The target is a MarR-type helix-turn-helix protein, from a family best known as bacterial transcription regulators. Its site is a mostly helical surface that mixes acidic side chains with hydrophobic patches, and the starting design against it was a 91-residue minibinder.

Target sequence: MTRQQVATVGPVDEPRWLDEREARVWHAYLDLNRELHGALERQLVRDSGLSNADYSLLAPLSEAPDGLVRSRELGVLVGWERSRLSHQVGRMEKRGLVAREECPEDARGSMVRLTPAGRAAIEAAAPAHVRTVRRYLFDVLSADELDVMDRAFTRVLARIEAD

Starting binder: GPTAAEAIAEVRRMLAGVPSMSREEIKAEIARWTELHLEAGPETKGIYELAAQLLRALLRLKSDTLLRYAQHRVDAYEEEGIKAYTRFLRP

Structure prediction before any mutation:
Amino acid sequence: MTRQQVATVGPVDEPRWLDEREARVWHAYLDLNRELHGALERQLVRDSGLSNADYSLLAPLSEAPDGLVRSRELGVLVGWERSRLSHQVGRMEKRGLVAREECPEDARGSMVRLTPAGRAAIEAAAPAHVRTVRRYLFDVLSADELDVMDRAFTRVLARIEAD
Amino acid sequence: GPTAAEAIAEVRRMLAGVPSMSREEIKAEIARWTELHLEAGPETKGIYELAAQLLRALLRLKSDTLLRYAQHRVDAYEEEGIKAYTRFLRP
């Protein structure tokens, strides 16, 4: 049995492959994600002595009532699995940036409290961090570009969340 | 369109209803606030975006602790505006 010699139409048996423009955008996205992340972490360490992981926990804690969040919920806020969160909280506790407390409603759970030293650290670090984010990203983009990015990222996120 | 104060009040009413929402209802709310954000003018765009963001966390884990966190974030936004939303940018 011979298949129809239909020029091996790819669309039926294959995905619609990215075209040249789509591939450029995809590779630019990957490169930007990697390079910006590295540059921002180097700045944080240099200027504040905080790692990306430190900053990632200190920010939501500073935004919480009384600087206090249950470990499980903190993990949800930052998108980290339990063991990674626990390890990082332990390192930060040894440095005095946070403290673990017993969860009043669940003896098996723990609370994470931002200490005065941790609050001082994030507050001292944020201005230079924000200036660097502006320097690398927002100050090189036009208002029109930012509007397009806002709409595009919002639509992509909505598509992911519809699943 | 609504003022910033009216939009903030609407977000507070939505958050107050979260404990009674199913997972599907929370997803529908995310979609609704996302559409409001896309169509909003500058006065309300930020609070609508914050609402969608907070609901995403509540979709992953609906808890009293995260709800209080969300309400606190809206209170900070009312007091400080966009600065409360953007103060500690994460890499």
């Amino acid at each position: 049995m011979t298949r129809q010699q239909v020029a091996t139409v790819g669309p039926v048996d294959e995905p619609r492959w990215l075209d040249e423009r789509e591939a450029r955008v995809w590779h630019a996205y990957l490169d930007l994600n990697r390079e910006l992340h590295g540059a921002l972490e180097r700045q944080l360490v240099r200027d504040s002595g905080l790692s990306n992981a430190d900053y990632s926990l200190l920010a939501p804690l500073s935004e919480a009532p009384d600087g206090l969040v249950r470990s499980r919920e903190l993990g949800v806020l930052v998108g980290w699995e339990r063991s990674r969160l626990s390890h990082q909280v332990g390192r930060m506790e040894k440095r005095g940036l946070v403290a673990r407390e017993e969860c009043p409603e669940d003896a098996r759970g723990s609370m994470v409290r931002l200490t005065p030293a941790g609050r001082a650290a994030i507050e001292a670090a944020a201005p230079a961090h924000v200036r660097t984010v502006r320097r690398y990203l927002f100050d090189v983009l036009s208002a029109d570009e930012l509007d397009v990015m806002d709409r595009a990222f919002t639509r992509v996120l909505a598509r992911i969340e519809a699943d | 369109g609504p003022t910033a104060a009216e939009a903030i009040a609407e977000v507070r009413r939505m958050l107050a209803g979260v404990p009674s929402m199913s997972r599907e209802e929370i997803k529908a709310e995310i979609a609704r606030w996302t559409e409001l954000h896309l169509e909003a003018g500058p006065e309300t765009k930020g609070i609508y975006e914050l609402a969608a963001q907070l609901l995403r966390a509540l979709l992953r884990l609906k808890s009293d602790t995260l709800l209080r966190y969300a309400q606190h974030r809206v209170d900070a936004y009312e007091e400080e505006g966009i600065k409360a939303y953007t103060r500690f940018l994460r890499p």

All structures and binding effects described here were computed, and it would take experiments to confirm them.

At the start, the binder's second and third helices faced target Asp150, Thr154 and Glu161. Its fourth helix lay against target Glu63, Glu73 and Leu77, and its C-terminal tail reached across to target Tyr55 and Val130.

## Candidate 1: K27H and Y69A

Due to K27H and Y69A, the predicted interaction was undermined, and the starting design stayed. In the fourth helix, binder Tyr69 had hydrogen-bonded to target Glu63 and rested against Ala64 and Leu77. Alanine hardly reached the surface, and binder His72 also lost target Ala64. The new His27 gained a hydrogen bond to the backbone of target Glu161. Removing the ring seems the likelier cause, although the swaps were not separated.

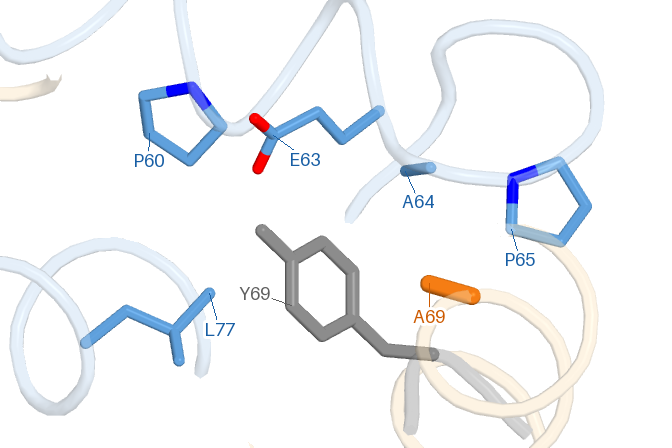
Y69A near target Glu63, Ala64 and Leu77, with the old side chain gray, the new one orange and target residues blue. Only one of the repeated predictions is pictured each time, with dashes for its possible hydrogen bonds; the text goes by what most predictions agree on, which may be fewer bonds.

## Candidate 2: R87P and F88Y

The R87P and F88Y swaps hurt predicted binding and were dropped. In the tail, binder Phe88 had nestled among target Tyr55, Ala59, Ser62, Ile122, Glu123 and Ala126, of which tyrosine kept only Tyr55. Binder Pro87 settled against target Glu63. The hydroxyl may have suited this largely nonpolar pocket poorly, or the proline may have redirected the tail.

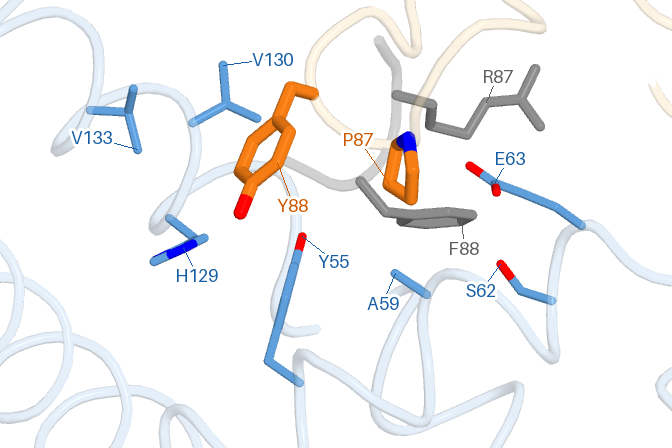
F88Y and R87P with target Tyr55, Ala59, Ser62 and Glu63.

## Candidate 3: E25D and E49R

After E25D and E49R, the predicted affinity was higher, and this became the best design so far. Binder Glu49, in the third helix, had made no lasting contact, whereas arginine formed a salt bridge with target Asp150. Binder position 25 stayed off the interface. Placing a positive charge near an acidic residue plausibly explains the gain, though E49R was never tried alone.

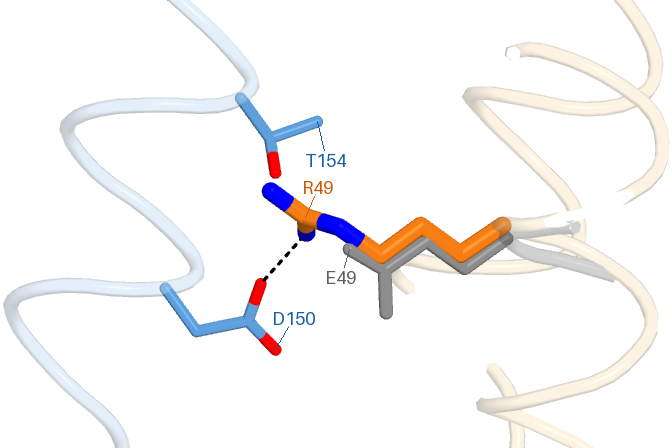
E49R beside target Asp150 and Thr154.

## Candidate 4: L66P and R87E

Carrying L66P and R87E, the binder was predicted to be far weaker than the best design so far, and both were discarded. Binder Leu66 had leaned on target Glu73 and Leu77, while binder Arg87 had only grazed the surface. The new complex could not be placed reliably, leaving no contacts to compare. Proline may have cost the leucine's packing and distorted the fourth helix, but the charge reversal could also have contributed.

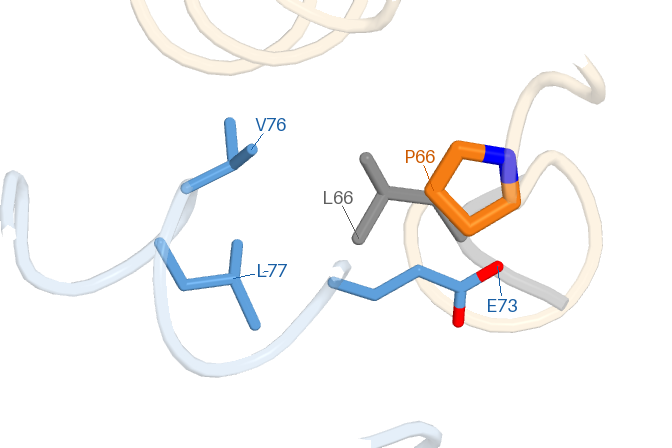
L66P with target Glu73, Val76 and Leu77.

## Candidate 5: F88V

Against the target, the F88V form was predicted to perform worse than the best design so far, so phenylalanine stayed. Binder Phe88 had filled its pocket and made a backbone hydrogen bond with target Tyr55. Valine merely brushed that tyrosine. This swap came alone, tying the loss to position 88, where a short, branched side chain presumably could not reach what the ring had covered.

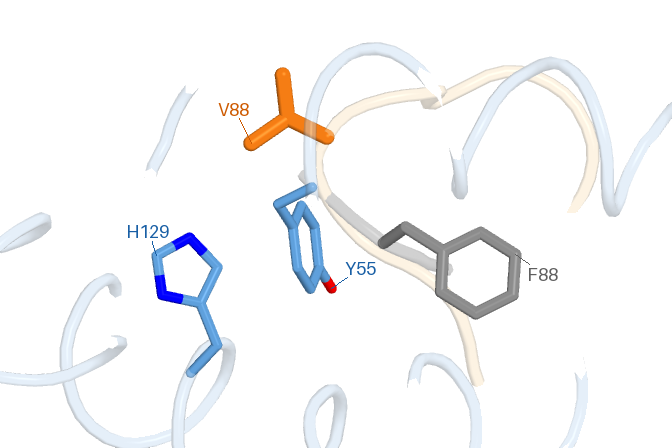
F88V near target Tyr55 and His129, with the old binder laid onto the new pose.

## Candidate 6: T34H

Due to T34H, the modelled interaction was reinforced, and the swap was carried forward. In the second helix, binder Thr34 had scarcely reached target Thr154 and Ala158. Histidine lay against both and hydrogen-bonded to target Glu161. One turn along, binder His37 gained packing against target Asp150 and Thr154, and binder Lys27 bonded to the backbone of target Asp163. A closer fit along this helix apparently outweighed some lost packing in the tail.

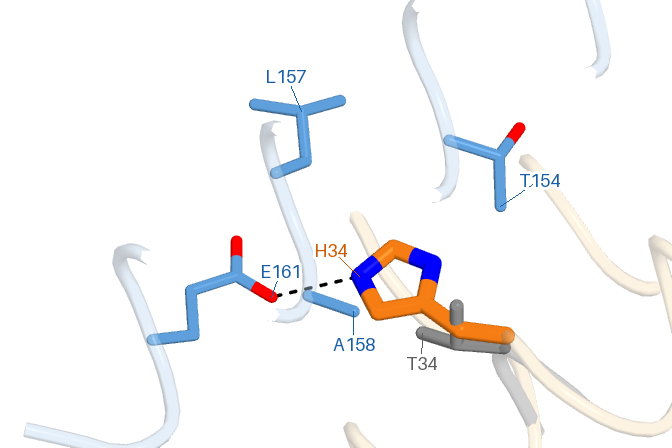
T34H facing target Thr154, Ala158 and Glu161.

## Candidate 7: W33F, T65P and P91M

Together, W33F, T65P and P91M helped predicted binding, and all three joined the best design so far. At the binder's C-terminus, Pro91 had touched target Ser56, whereas methionine found the hydrophobic Leu40. Binder Leu89 also gained a backbone hydrogen bond with target His129. Binder Pro65 kept threonine's contact with target Glu73 at the start of the fourth helix, where proline is usually comfortable, and binder position 33 remained clear of the target. The contacts point to a better anchored tail, but the credit belongs to the set.

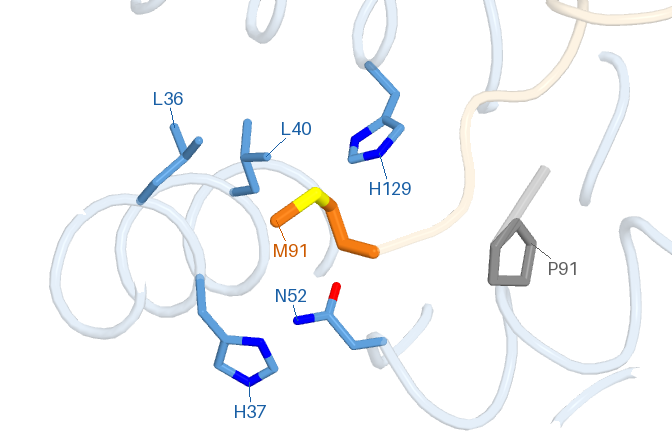
P91M near target Leu40, Asn52 and His129, with the old binder laid onto the new pose.

## Candidate 8: L38Y, R68K and L89S

After L38Y, R68K and L89S, the computed affinity was lower, and none was kept. Binder Leu89 had covered target Val130 and Val133; serine gave up that packing and the backbone bond with target His129. Binder Tyr38 held target Arg151 but lost Thr154, as did binder His37. Binder position 68 lost only a glancing contact with target Glu105. Either the uncovered valines or the loosened second helix could account for the decline.

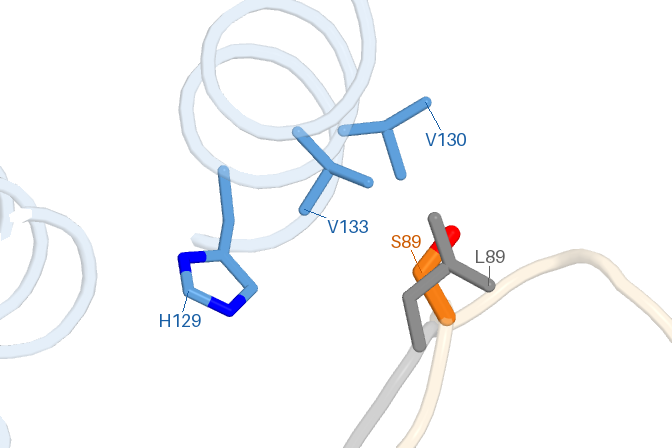
L89S beside target His129, Val130 and Val133.

## Candidate 9: K62P, I82L and K83P

Carrying K62P, I82L and K83P, the design was expected to bind much like the best design so far, which stayed in place. Binder position 62 lay in a loop and the other two in the fifth helix, and none engaged the target before or after. Elsewhere, the fourth helix gained hydrogen bonds to the target backbone while the tail lost some contact, changes that may have offset each other.

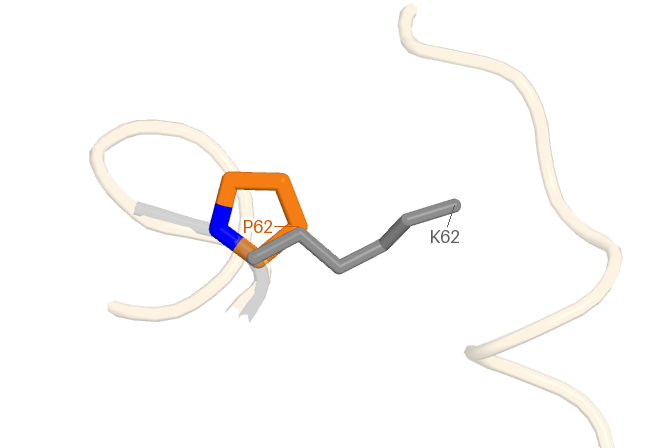
K62P, with no target residue close enough to be drawn.

## Candidate 10: H34R

The H34R form performed worse in the prediction than the best design so far, and histidine was retained. Binder Arg34 still lay against target Thr154 and Ala158, and it turned the hydrogen bond with Glu161 into a salt bridge. However, binder His37 lost its packing against target Asp150 and Thr154. The longer side chain may have unsettled its neighbour, at a cost that the new charge pair did not repay.

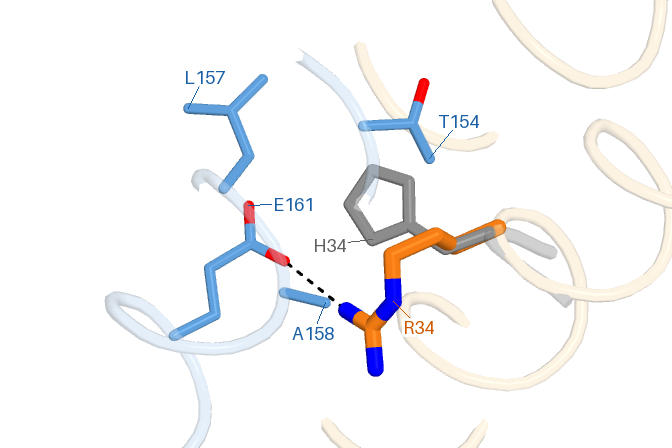
H34R facing target Thr154, Ala158 and Glu161.

## Candidate 11: H34N and R60K

With H34N and R60K, the predicted interaction was essentially undisturbed, and neither was adopted. Binder Asn34 lost target Ala158 but preserved the contact with Thr154 and the hydrogen bond to Glu161. At the end of the third helix, binder Lys60 rested on target Val76 as arginine had. Both replacements seem to have offered chemistry close enough to the originals.

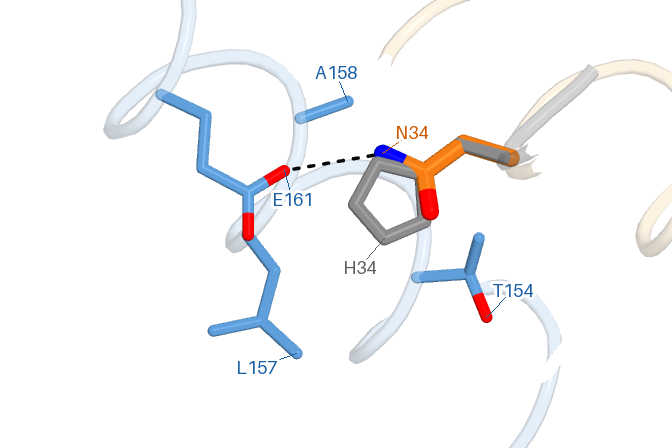
H34N with target Thr154, Ala158 and Glu161.

## Candidate 12: H34N and K62P

The H34N and K62P pair was about neutral for predicted binding and was not carried forward. This time binder Asn34 kept only target Thr154, without the bond to Glu161, and binder Pro62 again made no steady contact. That hydrogen bond therefore looked dispensable. Unlike arginine, asparagine left the packing of binder His37 intact in both candidates, which may have mattered more.

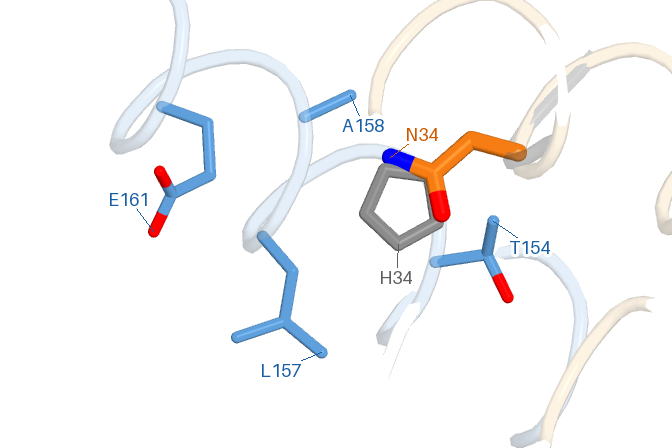
H34N alongside target Thr154, Leu157, Ala158 and Glu161.

## Candidate 13: F88L and L89K

After F88L and L89K, the predicted affinity was far lower, and both were rejected. Binder Leu88 left the phenylalanine's pocket and only skimmed target Glu63. Binder Lys89 lost target His129, Val130 and Val133, and binder Met91 came away from target Leu40. Removing the ring while putting a charge in place of the adjacent leucine probably stripped the tail of its hydrophobic anchors.

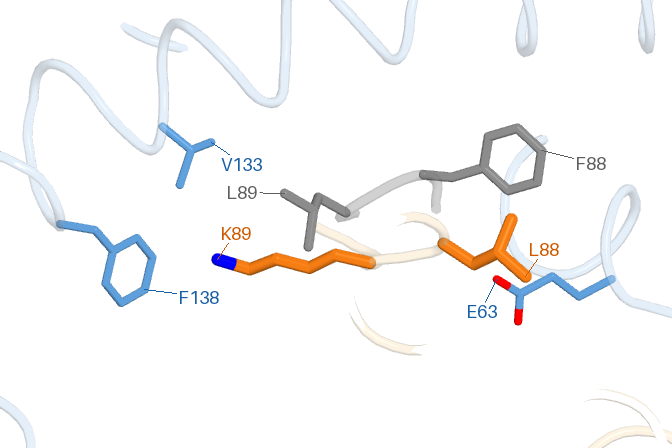
F88L and L89K with target Glu63, Val133 and Phe138, the old binder laid onto the new pose.

## Candidate 14: S63T and A76T

Carrying S63T and A76T, the binder was predicted to be about as strong as the best design so far, which it did not replace. In the loop before the fourth helix, binder Thr63 kept serine's hydrogen bond to target Glu73, as one might expect of another small hydroxyl side chain. Binder position 76 stayed out of contact. Binder Tyr69 picked up target Pro60, to no evident benefit.

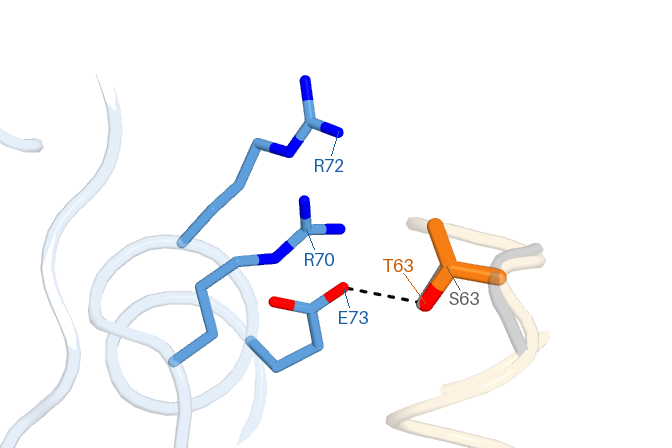
S63T near target Arg70, Arg72 and Glu73.

## Candidate 15: R60T and S63T

Against the target, the form with R60T and S63T was computed to be on a par with the best design so far, and it was set aside. Binder Thr63 again bonded to target Glu73, and binder Thr60 still touched target Val76. Since arginine, lysine and threonine all supplied that packing, a positive charge at binder position 60 appeared unnecessary.

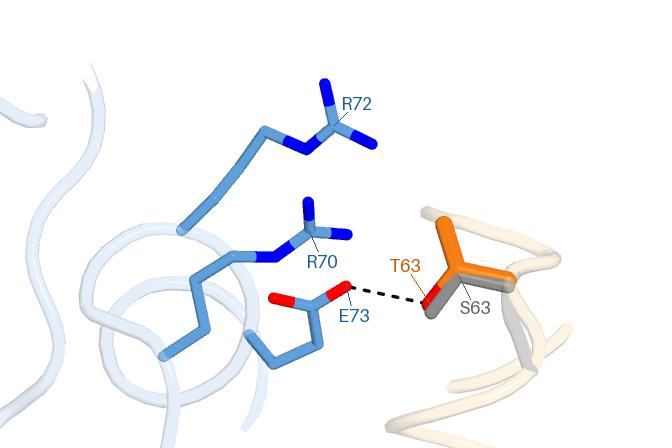
S63T with target Arg70, Arg72 and Glu73.

## Candidate 16: T86N

With T86N, the modelled interaction was little changed in strength, and threonine stayed. Binder Thr86, in the fifth helix, had no stable contact, and asparagine only just reached target Val130. Binder Arg90 gained a salt bridge with target Glu63, while binder Leu89 lost its backbone bond with target His129. The tail seemed able to trade polar contacts while its hydrophobic side chains remained seated.

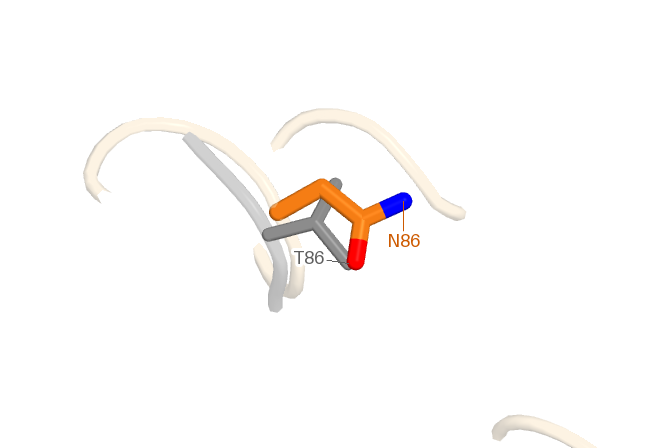
T86N, with no target residue near enough to be drawn.

## Candidate 17: H37D

The H37D swap hurt predicted binding and was not kept. Binder His37 had hydrogen-bonded to target Asp150 and lain against both it and Thr154; aspartate retained only a faint touch on Thr154. Along the same helix, binder His34 lost target Thr154 and binder Leu38 lost target Arg151. Repulsion between the new carboxylate and target Asp150 probably eased this stretch away from the surface.

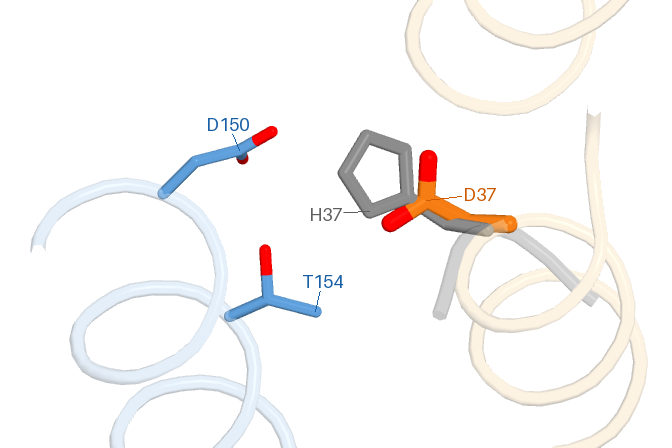
H37D beside target Asp150 and Thr154.

## The final design

The best design overall was candidate 7, which carried E25D, W33F, T34H, E49R, T65P and P91M. It was predicted to bind far better than the starting design, and its interface was modelled with confidence.

Final binder: GPTAAEAIAEVRRMLAGVPSMSREDIKAEIARFHELHLEAGPETKGIYRLAAQLLRALLRLKSDPLLRYAQHRVDAYEEEGIKAYTRFLRM

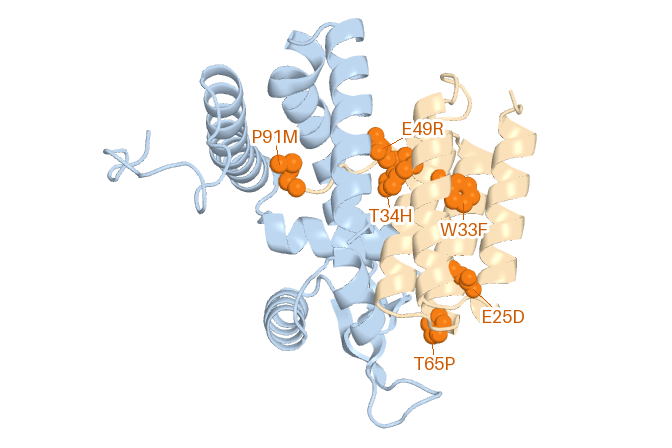
The whole final complex, with the target pale blue, the binder pale orange and the side chains that differ from the start as orange spheres.

## What this target wants

The predictions favor a hydrophobic tail on the binder: Phe88 in the pocket around target Tyr55, Ala59 and Ile122, Leu89 over target Val130 and Val133, and probably Met91 against target Leu40. Every candidate that replaced binder Phe88 or Leu89 fared worse, although only F88V was tested alone.

Opposite target Asp150, Thr154 and Glu161, they favor binder His37, a compact polar residue such as histidine or asparagine at 34, and probably Leu38 and Arg49. Binder Arg56 and Arg73 formed salt bridges with target Glu161 and Glu63, respectively, but were never varied. In the fourth helix, the predictions support keeping binder Leu66 and Tyr69 against target Leu77, with the caveat that each was changed only alongside another swap. Binder position 63 accepted serine or threonine, and 60 and 62 were tolerant.

The swaps to avoid, on these predictions, are an acidic residue at binder position 37, arginine at 34, probably proline at 66, and anything that unseats the tail. An added hydrogen bond or salt bridge did not reliably improve predicted binding, so each is best judged together with what happens to the packing around it.